Designing an antibody Fv against PhnA

The target is the PhnA protein from unclassified Deltaproteobacteria: MARGLDRHRERLEALSLLGKNLTRRAGAKCELCEGTVGKVAALEIPPLPEEPEIERCALLCESCHRVVDGGRLSPDDLRFLETSAWSDLPVVQVMSVRLLRRLAEDSVHWASSLLDSLYLSPEVEEWLKAK

The starting heavy and light chains, each numbered sequentially, are: VH: QVQLQQSGAELVKPGASVKLSCKASGYTFTDYAMYWVKQRPGQGLEWIGEILPRRDDTNFNEKFKSKATLTVDKSSSTAYMQLSSLTSEDSAVYYCTRMNYRDYWGQGTLVTVSA VL: DIQMTQSPASLSVSVGETVTITCRASENINNKLAWYQQKQGKSPQLLVYAASSLRDGVPSRFSGSGSGTQYSLKINSLQSEDFGSYYCQHYSVTTWTFGGGTKLEIK

In silico complex, binder last:
């Protein structure tokens, strides 16, 4: 059905437009680690909404992109989560909580402690449930 | 508990292909990359590549880009590695591994390439 | 690509001795280095990450050190269960490179 291909093209075009606004929101820095080294690129954070939304996207460096997608990273490289987990941006808090949960699953105690102290807004809680 | 169960030993002829499997359990499959490692008998470890199951993103050691194909089946939480155009140099034990703070390894699959 | 040169290739030592295994990177790897132990017939196991951080549950007789291009794994007061092969590994966002390995044998 050609309508499916048209919607896919429309989504890619919408994501491209969001890239300018996302870069402005992020100050051209990685929104997770706040680093400026290397390239940053937009990533949609699941679950994906029907239409692309800037609130569900993050601008990430290559290493944070891979970590968010499940790539290997040592706990010492993720201490920035002690800052990002308190972000006012729901998407940043969601990414941070998901990473903290992965570390806690492997018995990383500082991650478990941070999770226990976090306040999560209803929006973030609902997002985390909807896997 | 995290477990990685690999498929059984393979005896194959030169020029053939083989597809190895690694079934994961005990964790959310799409949250973690799967890595593949080669070890020839009596030799060291070589990294082959990785696959990120959420979006099927792969990354390879350049040596293995034309040799190995990595795929996943999310519904069965299973990672696959296909090795093509087999030669005697491909005779090895192949491991799958999930890495984070703790490492979990499959038991290894022996591939023997014999004329 | 980053190359890892590991030495020695083998050591013959007795229980109770202290050993040091070294690993040299072809360029600065900024402490992105791991050490693995592989016992005969078994899968590898992570011992050290980030050059000097011991994974939880690894005995304190193991220690990692180094920076830049030079790294070491030290085993104090070797135990019978420590014999096997040891590998260093550089890890990056996109690639892994293992050293050639060190076989630690009973004298």
């Amino acid at each position: 059905m050609a309508r499916g291909l048209d919607r896919h093209r429309e989504r890619l075009e919408a994501l491209s437009l969001l890239g300018k606004n996302l870069t402005r929101r992020a100050g051209a820095k990685c929104e997770l680690c706040e680093g400026t080294v290397g390239k940053v690129a937009a990533l949609e954070i699941p679950p994906l909404p029907e239409e692309p939304e800037i609130e569900r996207c993050a601008l990430l460096c290559e290493s944070c992109h891979r970590v968010v997608d499940g790539g290997r990273l040592s706990p010492d490289d993720l201490r920035f989560l002690e800052t990002s987990a308190w972000s006012d941006l729901p998407v940043v808090q969601v990414m941070s909580v998901r990473l903290l949960r992965r570390l806690a699953e492997d018995s990383v105690h500082w991650a478990s402690s941070l999770l226990d102290s976090l306040y999560l807004s209803p929006e973030v809680e609902e997002w985390l449930k909807a896997k | 508990q995290v477990q990685l169960q690999q498929s059984g030993a393979e005896l194959v002829k030169p020029g053939a292909s083989v597809k190895l499997s690694c079934k994961a359990s005990g964790y959310t499959f799409t949250d973690y990359a799967m890595y593949w490692v080669k070890q020839r008998p009596g030799q060291g470890l070589e990294w082959i590549g990785e696959i990120l199951p959420r979006r099927d993103d792969t990354n390879f050691n350049e040596k293995f880009k034309s040799k190995a194909t990595l795929t996943v089946d999310k519904s069965s939480s299973t990672a696959y590695m296909q090795l093509s155009s087999l030669t005697s140099e491909d005779s090895a034990v192949y491991y799958c591994t999930r890495m984070n703070y703790r490492d979990y390894w499959g038991q290894g699959t022996l591939v023997t390439v014999s004329a | 690509d980053i190359q890892m040169t590991q030495s020695p290739a083998s050591l013959s030592v007795s229980v109770g001795e202290t050993v040091t295994i070294t690993c040299r990177a072809s360029e600065n790897i900024n402490n992105k280095l791991a050490w693995y132990q592989q016992k005969q017939g078994k899968s590898p196991q992570l011992l050290v990450y980030a050059a000097s951080s011991l994974r939880d549950g690894v005995p304190s007789r193991f220690s990692g050190s180094g920076s830049g291009t030079q790294y070491s794994l030290k085993i104090n007061s070797l135990q019978s269960e420590d014999f096997g092969s040891y590998y260093c590994q550089h890890y990056s966002v996109t690639t892994w490179t293992f050293g050639g390995g060190t076989k630690l044998e009973i004298k």

Nothing here has been tested at the bench, and all structures and binding outcomes are a model's predictions.

Step 1. Heavy Y32, in CDR-H1, rests against target R102 and hydrogen-bonds to target E105. Does Y32->N leave predicted binding better or worse than the starting design? Result: Better, and it becomes the running best. Asparagine keeps the contact with target R102 and adds a hydrogen bond to it, while heavy T28 takes over bonding to E105. Heavy D31 also settles against that arginine and heavy R54 reaches the backbone of target K131, though heavy R102 loses its bond to target S107. A shorter polar side chain probably lets the loop fit more closely.

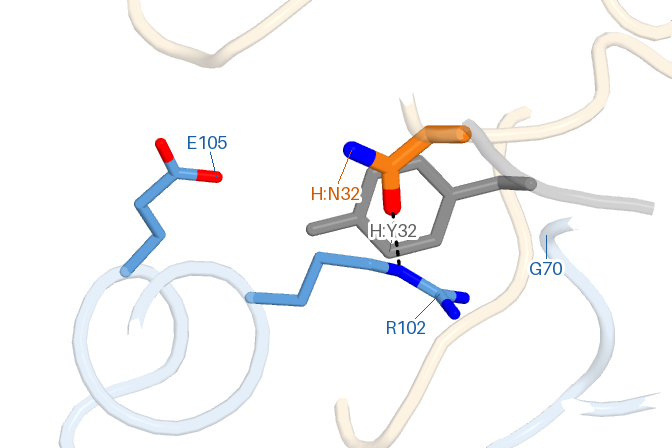
Heavy Y32->N with target G70, R102 and E105, showing the old side chain in gray, the new one in orange and target residues in blue. In every panel, a dashed line is a polar contact in that particular model; some don't hold up in repeat predictions, and the text doesn't count them.

Step 2. Heavy R98, in CDR-H3, forms a salt bridge with target D106. Is R98->S a predicted improvement or a regression? Result: Neither; it performs on par, and the running best stands. Serine makes no lasting target contact, but heavy M99 and N100 gain backbone hydrogen bonds to target R102 and L73, respectively. This rearrangement may offset the lost bridge.

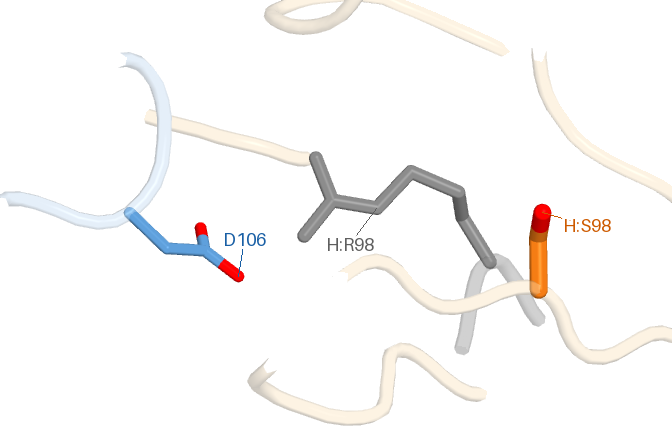
Heavy R98->S with target D106.

Step 3. Heavy Y27, in CDR-H1, only grazes target E105. Which label fits the predicted effect of Y27->W: beneficial, detrimental or neutral? Result: Neutral, so tyrosine stays. Tryptophan also just brushes E105. Heavy T28, D31 and N32 give up some target contact, while light V93 gains some with target S63. One aromatic ring seems able to stand in for another here.

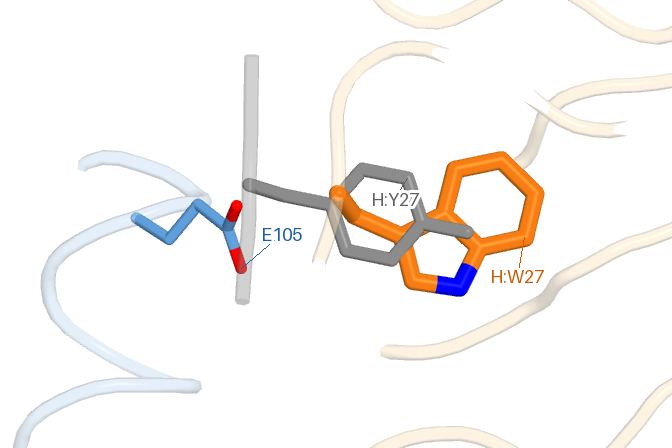
Heavy Y27->W with target E105.

Step 4. In the running best, heavy N100 of CDR-H3 lies against target L73. Would N100->S be expected to bind less well? Result: No, it is predicted to bind better, and the mutation is carried forward. Serine makes a backbone-to-backbone hydrogen bond with L73 and also bonds to target R102. Its small size likely lets the main chain approach the target while its hydroxyl supplies a polar partner.

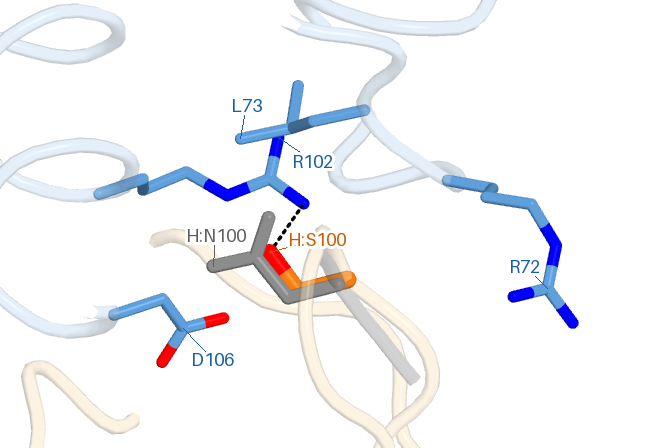
Heavy N100->S with target R72, L73, R102 and D106.

Step 5. Heavy D31, in CDR-H1, touches target R98 and R102, bonding to the latter through its backbone. Is D31->R predicted to bind more strongly? Result: No, it appears to bind more weakly, and aspartate stays. Arginine keeps the backbone bond and adds one to the main chain of target K131, but places a positive charge beside target R98. Repulsion in this basic patch plausibly outweighs the gains, which include a salt bridge from heavy R54 to target D69.

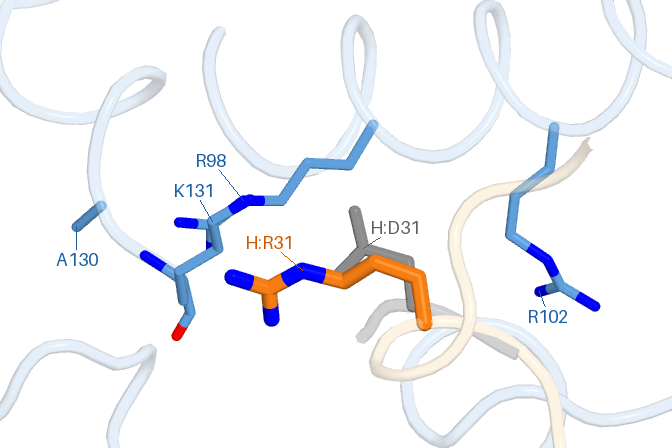
Heavy D31->R with target R98, R102, A130 and K131.

Step 6. Light N30, in CDR-L1, has no persistent contact with the target. What is the predicted verdict on N30->S? Result: Indifferent, with no real change, and it is not kept. Serine does not engage the target either, so this exchange of small polar residues probably has little to act on.

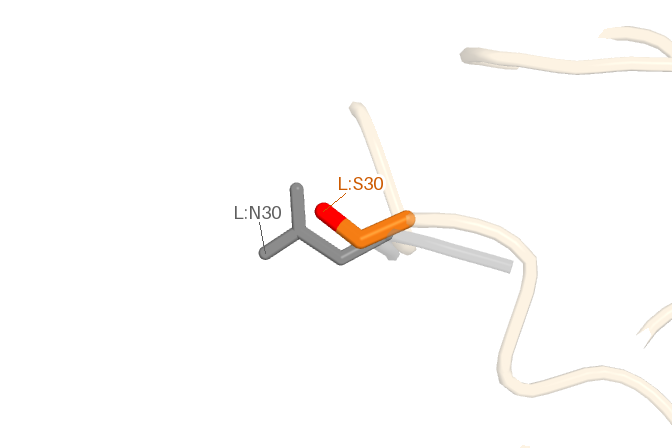
Light N30->S, with no target residue near enough to be drawn.

Step 7. Heavy Y27 still sits at the fringe of target E105. Does Y27->I leave modelled binding better or worse than the running best? Result: Far worse, and tyrosine is retained. The model cannot place this variant on the target with confidence, and so marginal a contact does not explain the loss. Since tryptophan is tolerated, an aromatic ring may support the shape of CDR-H1 in a way that branched isoleucine cannot.

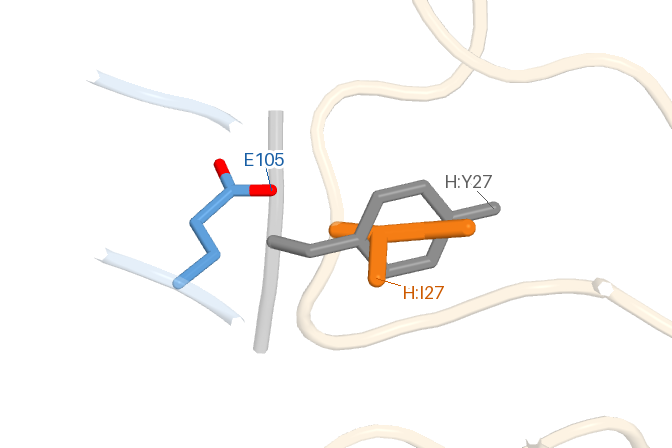
Heavy Y27->I with target E105.

Step 8. Heavy L52, in CDR-H2, leans on target D69. Is L52->I an improvement or a regression in predicted binding? Result: An improvement, and it joins the running best. Isoleucine meets the same D69, so the contacts do not reveal why. Branching closer to the backbone might steady the loop or give a snugger fit.

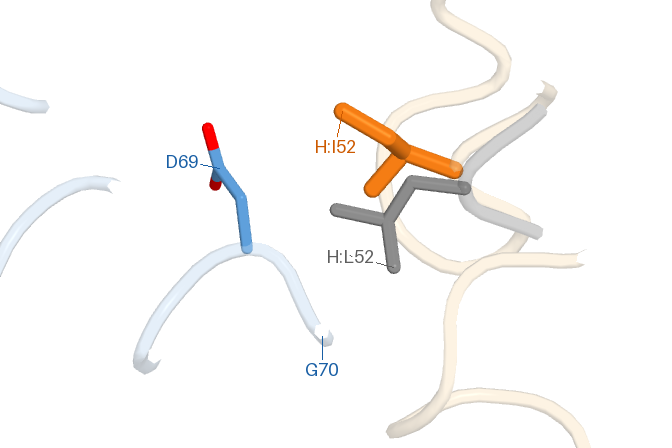
Heavy L52->I with target D69 and G70.

Step 9. Light V93, in CDR-L3, nestles against target E62 and R66, with a backbone hydrogen bond to R66. Is V93->I predicted to be beneficial, detrimental or neutral? Result: Neutral, and valine remains. Isoleucine touches both residues but lacks the hydrogen bond. Its extra nonpolar surface may roughly compensate.

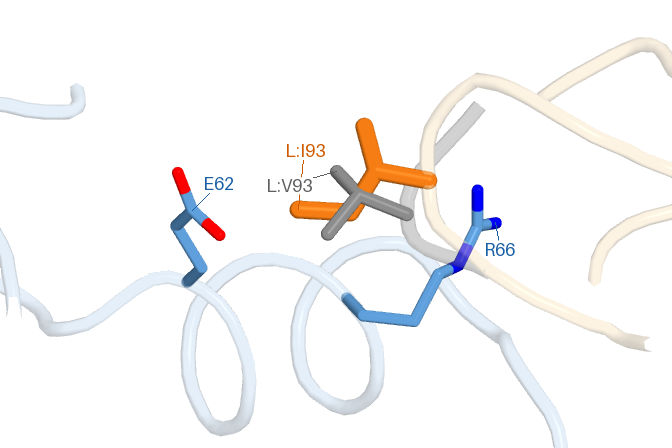
Light V93->I with target E62 and R66.

Step 10. Heavy S100 hydrogen-bonds to the backbone of target L73 and to target R102. Would S100->Y be expected to bind less well than the running best? Result: Yes, much less well, so serine stays. Tyrosine lies against target R72 and L73 and bonds to the backbone of G70, but serine's bonds are gone. Heavy Y101 and R102 also lose their backbone bonds to target D106, suggesting that the ring pushes CDR-H3 out of position.

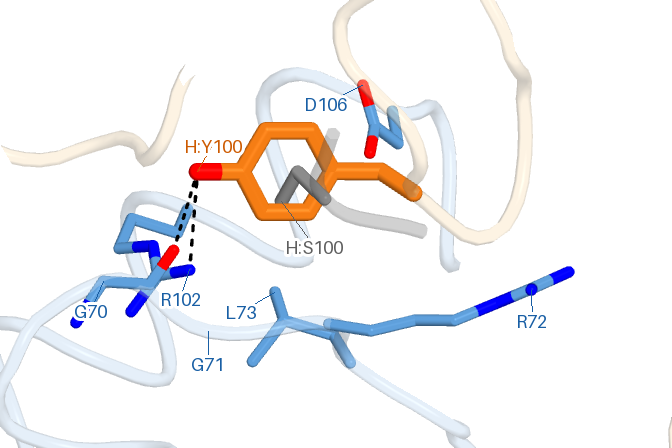
Heavy S100->Y with target G70, G71, R72, L73, R102 and D106.

Step 11. Heavy N32 touches target R102 and hydrogen-bonds to it. Is N32->L predicted to bind more strongly? Result: No, it appears to bind far more weakly, and is dropped. No reliable bound arrangement emerges, so there are no new contacts to inspect. Leucine is close to asparagine in size but, unlike both asparagine and the original tyrosine, has no side-chain group for hydrogen bonding. This charged patch probably needs one.

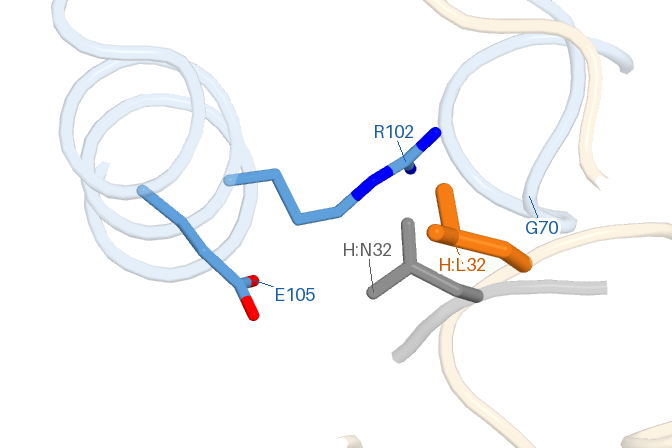
Heavy N32->L with target G70, R102 and E105.

Step 12. Heavy R102, in CDR-H3, presses against target D106 and hydrogen-bonds with it through both its own backbone and the target's. What is the computed verdict on R102->N? Result: Indifferent, leaving the running best unchanged. Asparagine loses the bond to the target's backbone but keeps the rest. The positive charge therefore seems dispensable.

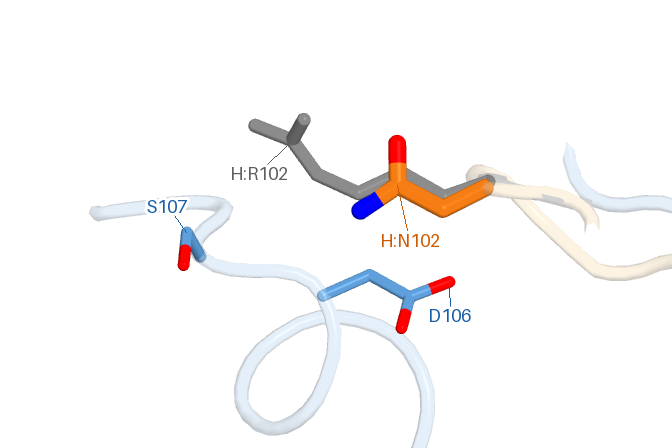
Heavy R102->N with target D106 and S107.

Step 13. Light T94, in CDR-L3, has no stable hold on the target. Does T94->V make predicted binding better or worse? Result: Neither; it looks about equal, and threonine stays. Valine, similar in shape but nonpolar, now touches target R66. That added contact is apparently too minor to matter.

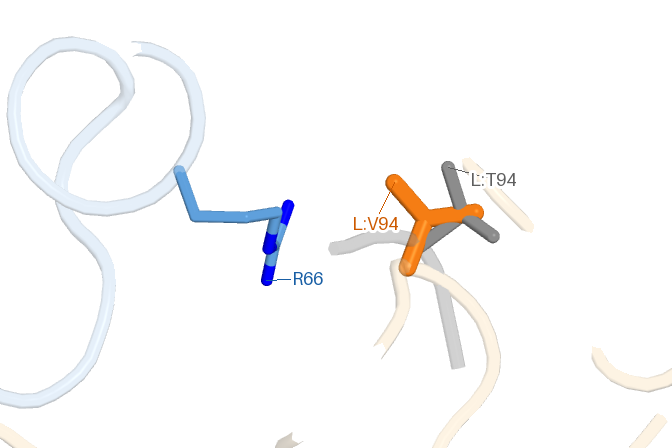
Light T94->V with target R66.

Step 14. Heavy S100 still holds target L73 and R102 by hydrogen bonds. Is S100->F a predicted improvement or a regression? Result: A regression, and it is set aside. Phenylalanine sits against target R102 and L103 but makes neither of serine's bonds. As with tyrosine, a bulky ring seems a poor trade for a close polar fit.

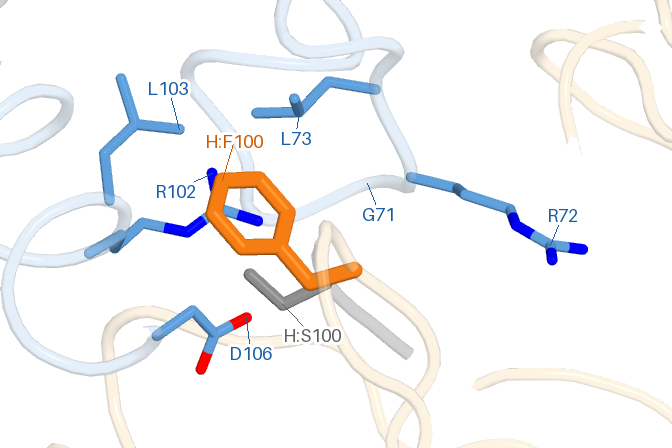
Heavy S100->F with target G71, R72, L73, R102, L103 and D106.

The best design overall carries heavy Y32->N/L52->I/N100->S. It is predicted to bind far better than the start, with a confidently modelled interface: VH: QVQLQQSGAELVKPGASVKLSCKASGYTFTDNAMYWVKQRPGQGLEWIGEIIPRRDDTNFNEKFKSKATLTVDKSSSTAYMQLSSLTSEDSAVYYCTRMSYRDYWGQGTLVTVSA VL: DIQMTQSPASLSVSVGETVTITCRASENINNKLAWYQQKQGKSPQLLVYAASSLRDGVPSRFSGSGSGTQYSLKINSLQSEDFGSYYCQHYSVTTWTFGGGTKLEIK

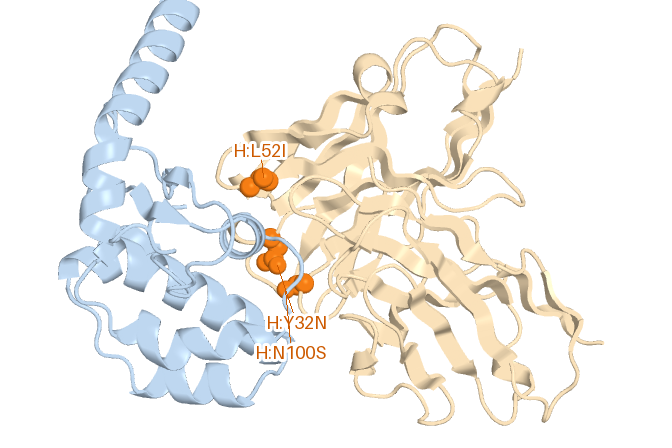
The whole final complex, with the target in pale blue, the binder in pale orange and side chains that differ from the start as orange spheres.

What does this target want from a binder? The predictions favor compact polar side chains facing target R102: asparagine at heavy 32 and serine at heavy 100, whose backbone also pairs with target L73. They favor aspartate over arginine at heavy 31, an aromatic ring at heavy 27, and isoleucine over leucine at heavy 52, against target D69.

The modelled interface also rests on contacts that no step tests. Salt bridges join heavy E50, R55 and D103 to target R66, D69 and R72, respectively, and light K32 to target D77. Heavy Y101 covers target P75, D106 and V108, while light Y36 and Y91 hold target R72.

Heavy 98 and 102 and light 30, 93 and 94 tolerate the replacements tried, with no predicted gain. The predictions argue against aromatic bulk at heavy 100, nonpolar leucine at heavy 32, isoleucine at heavy 27, and a positive charge at heavy 31 beside the target's arginines.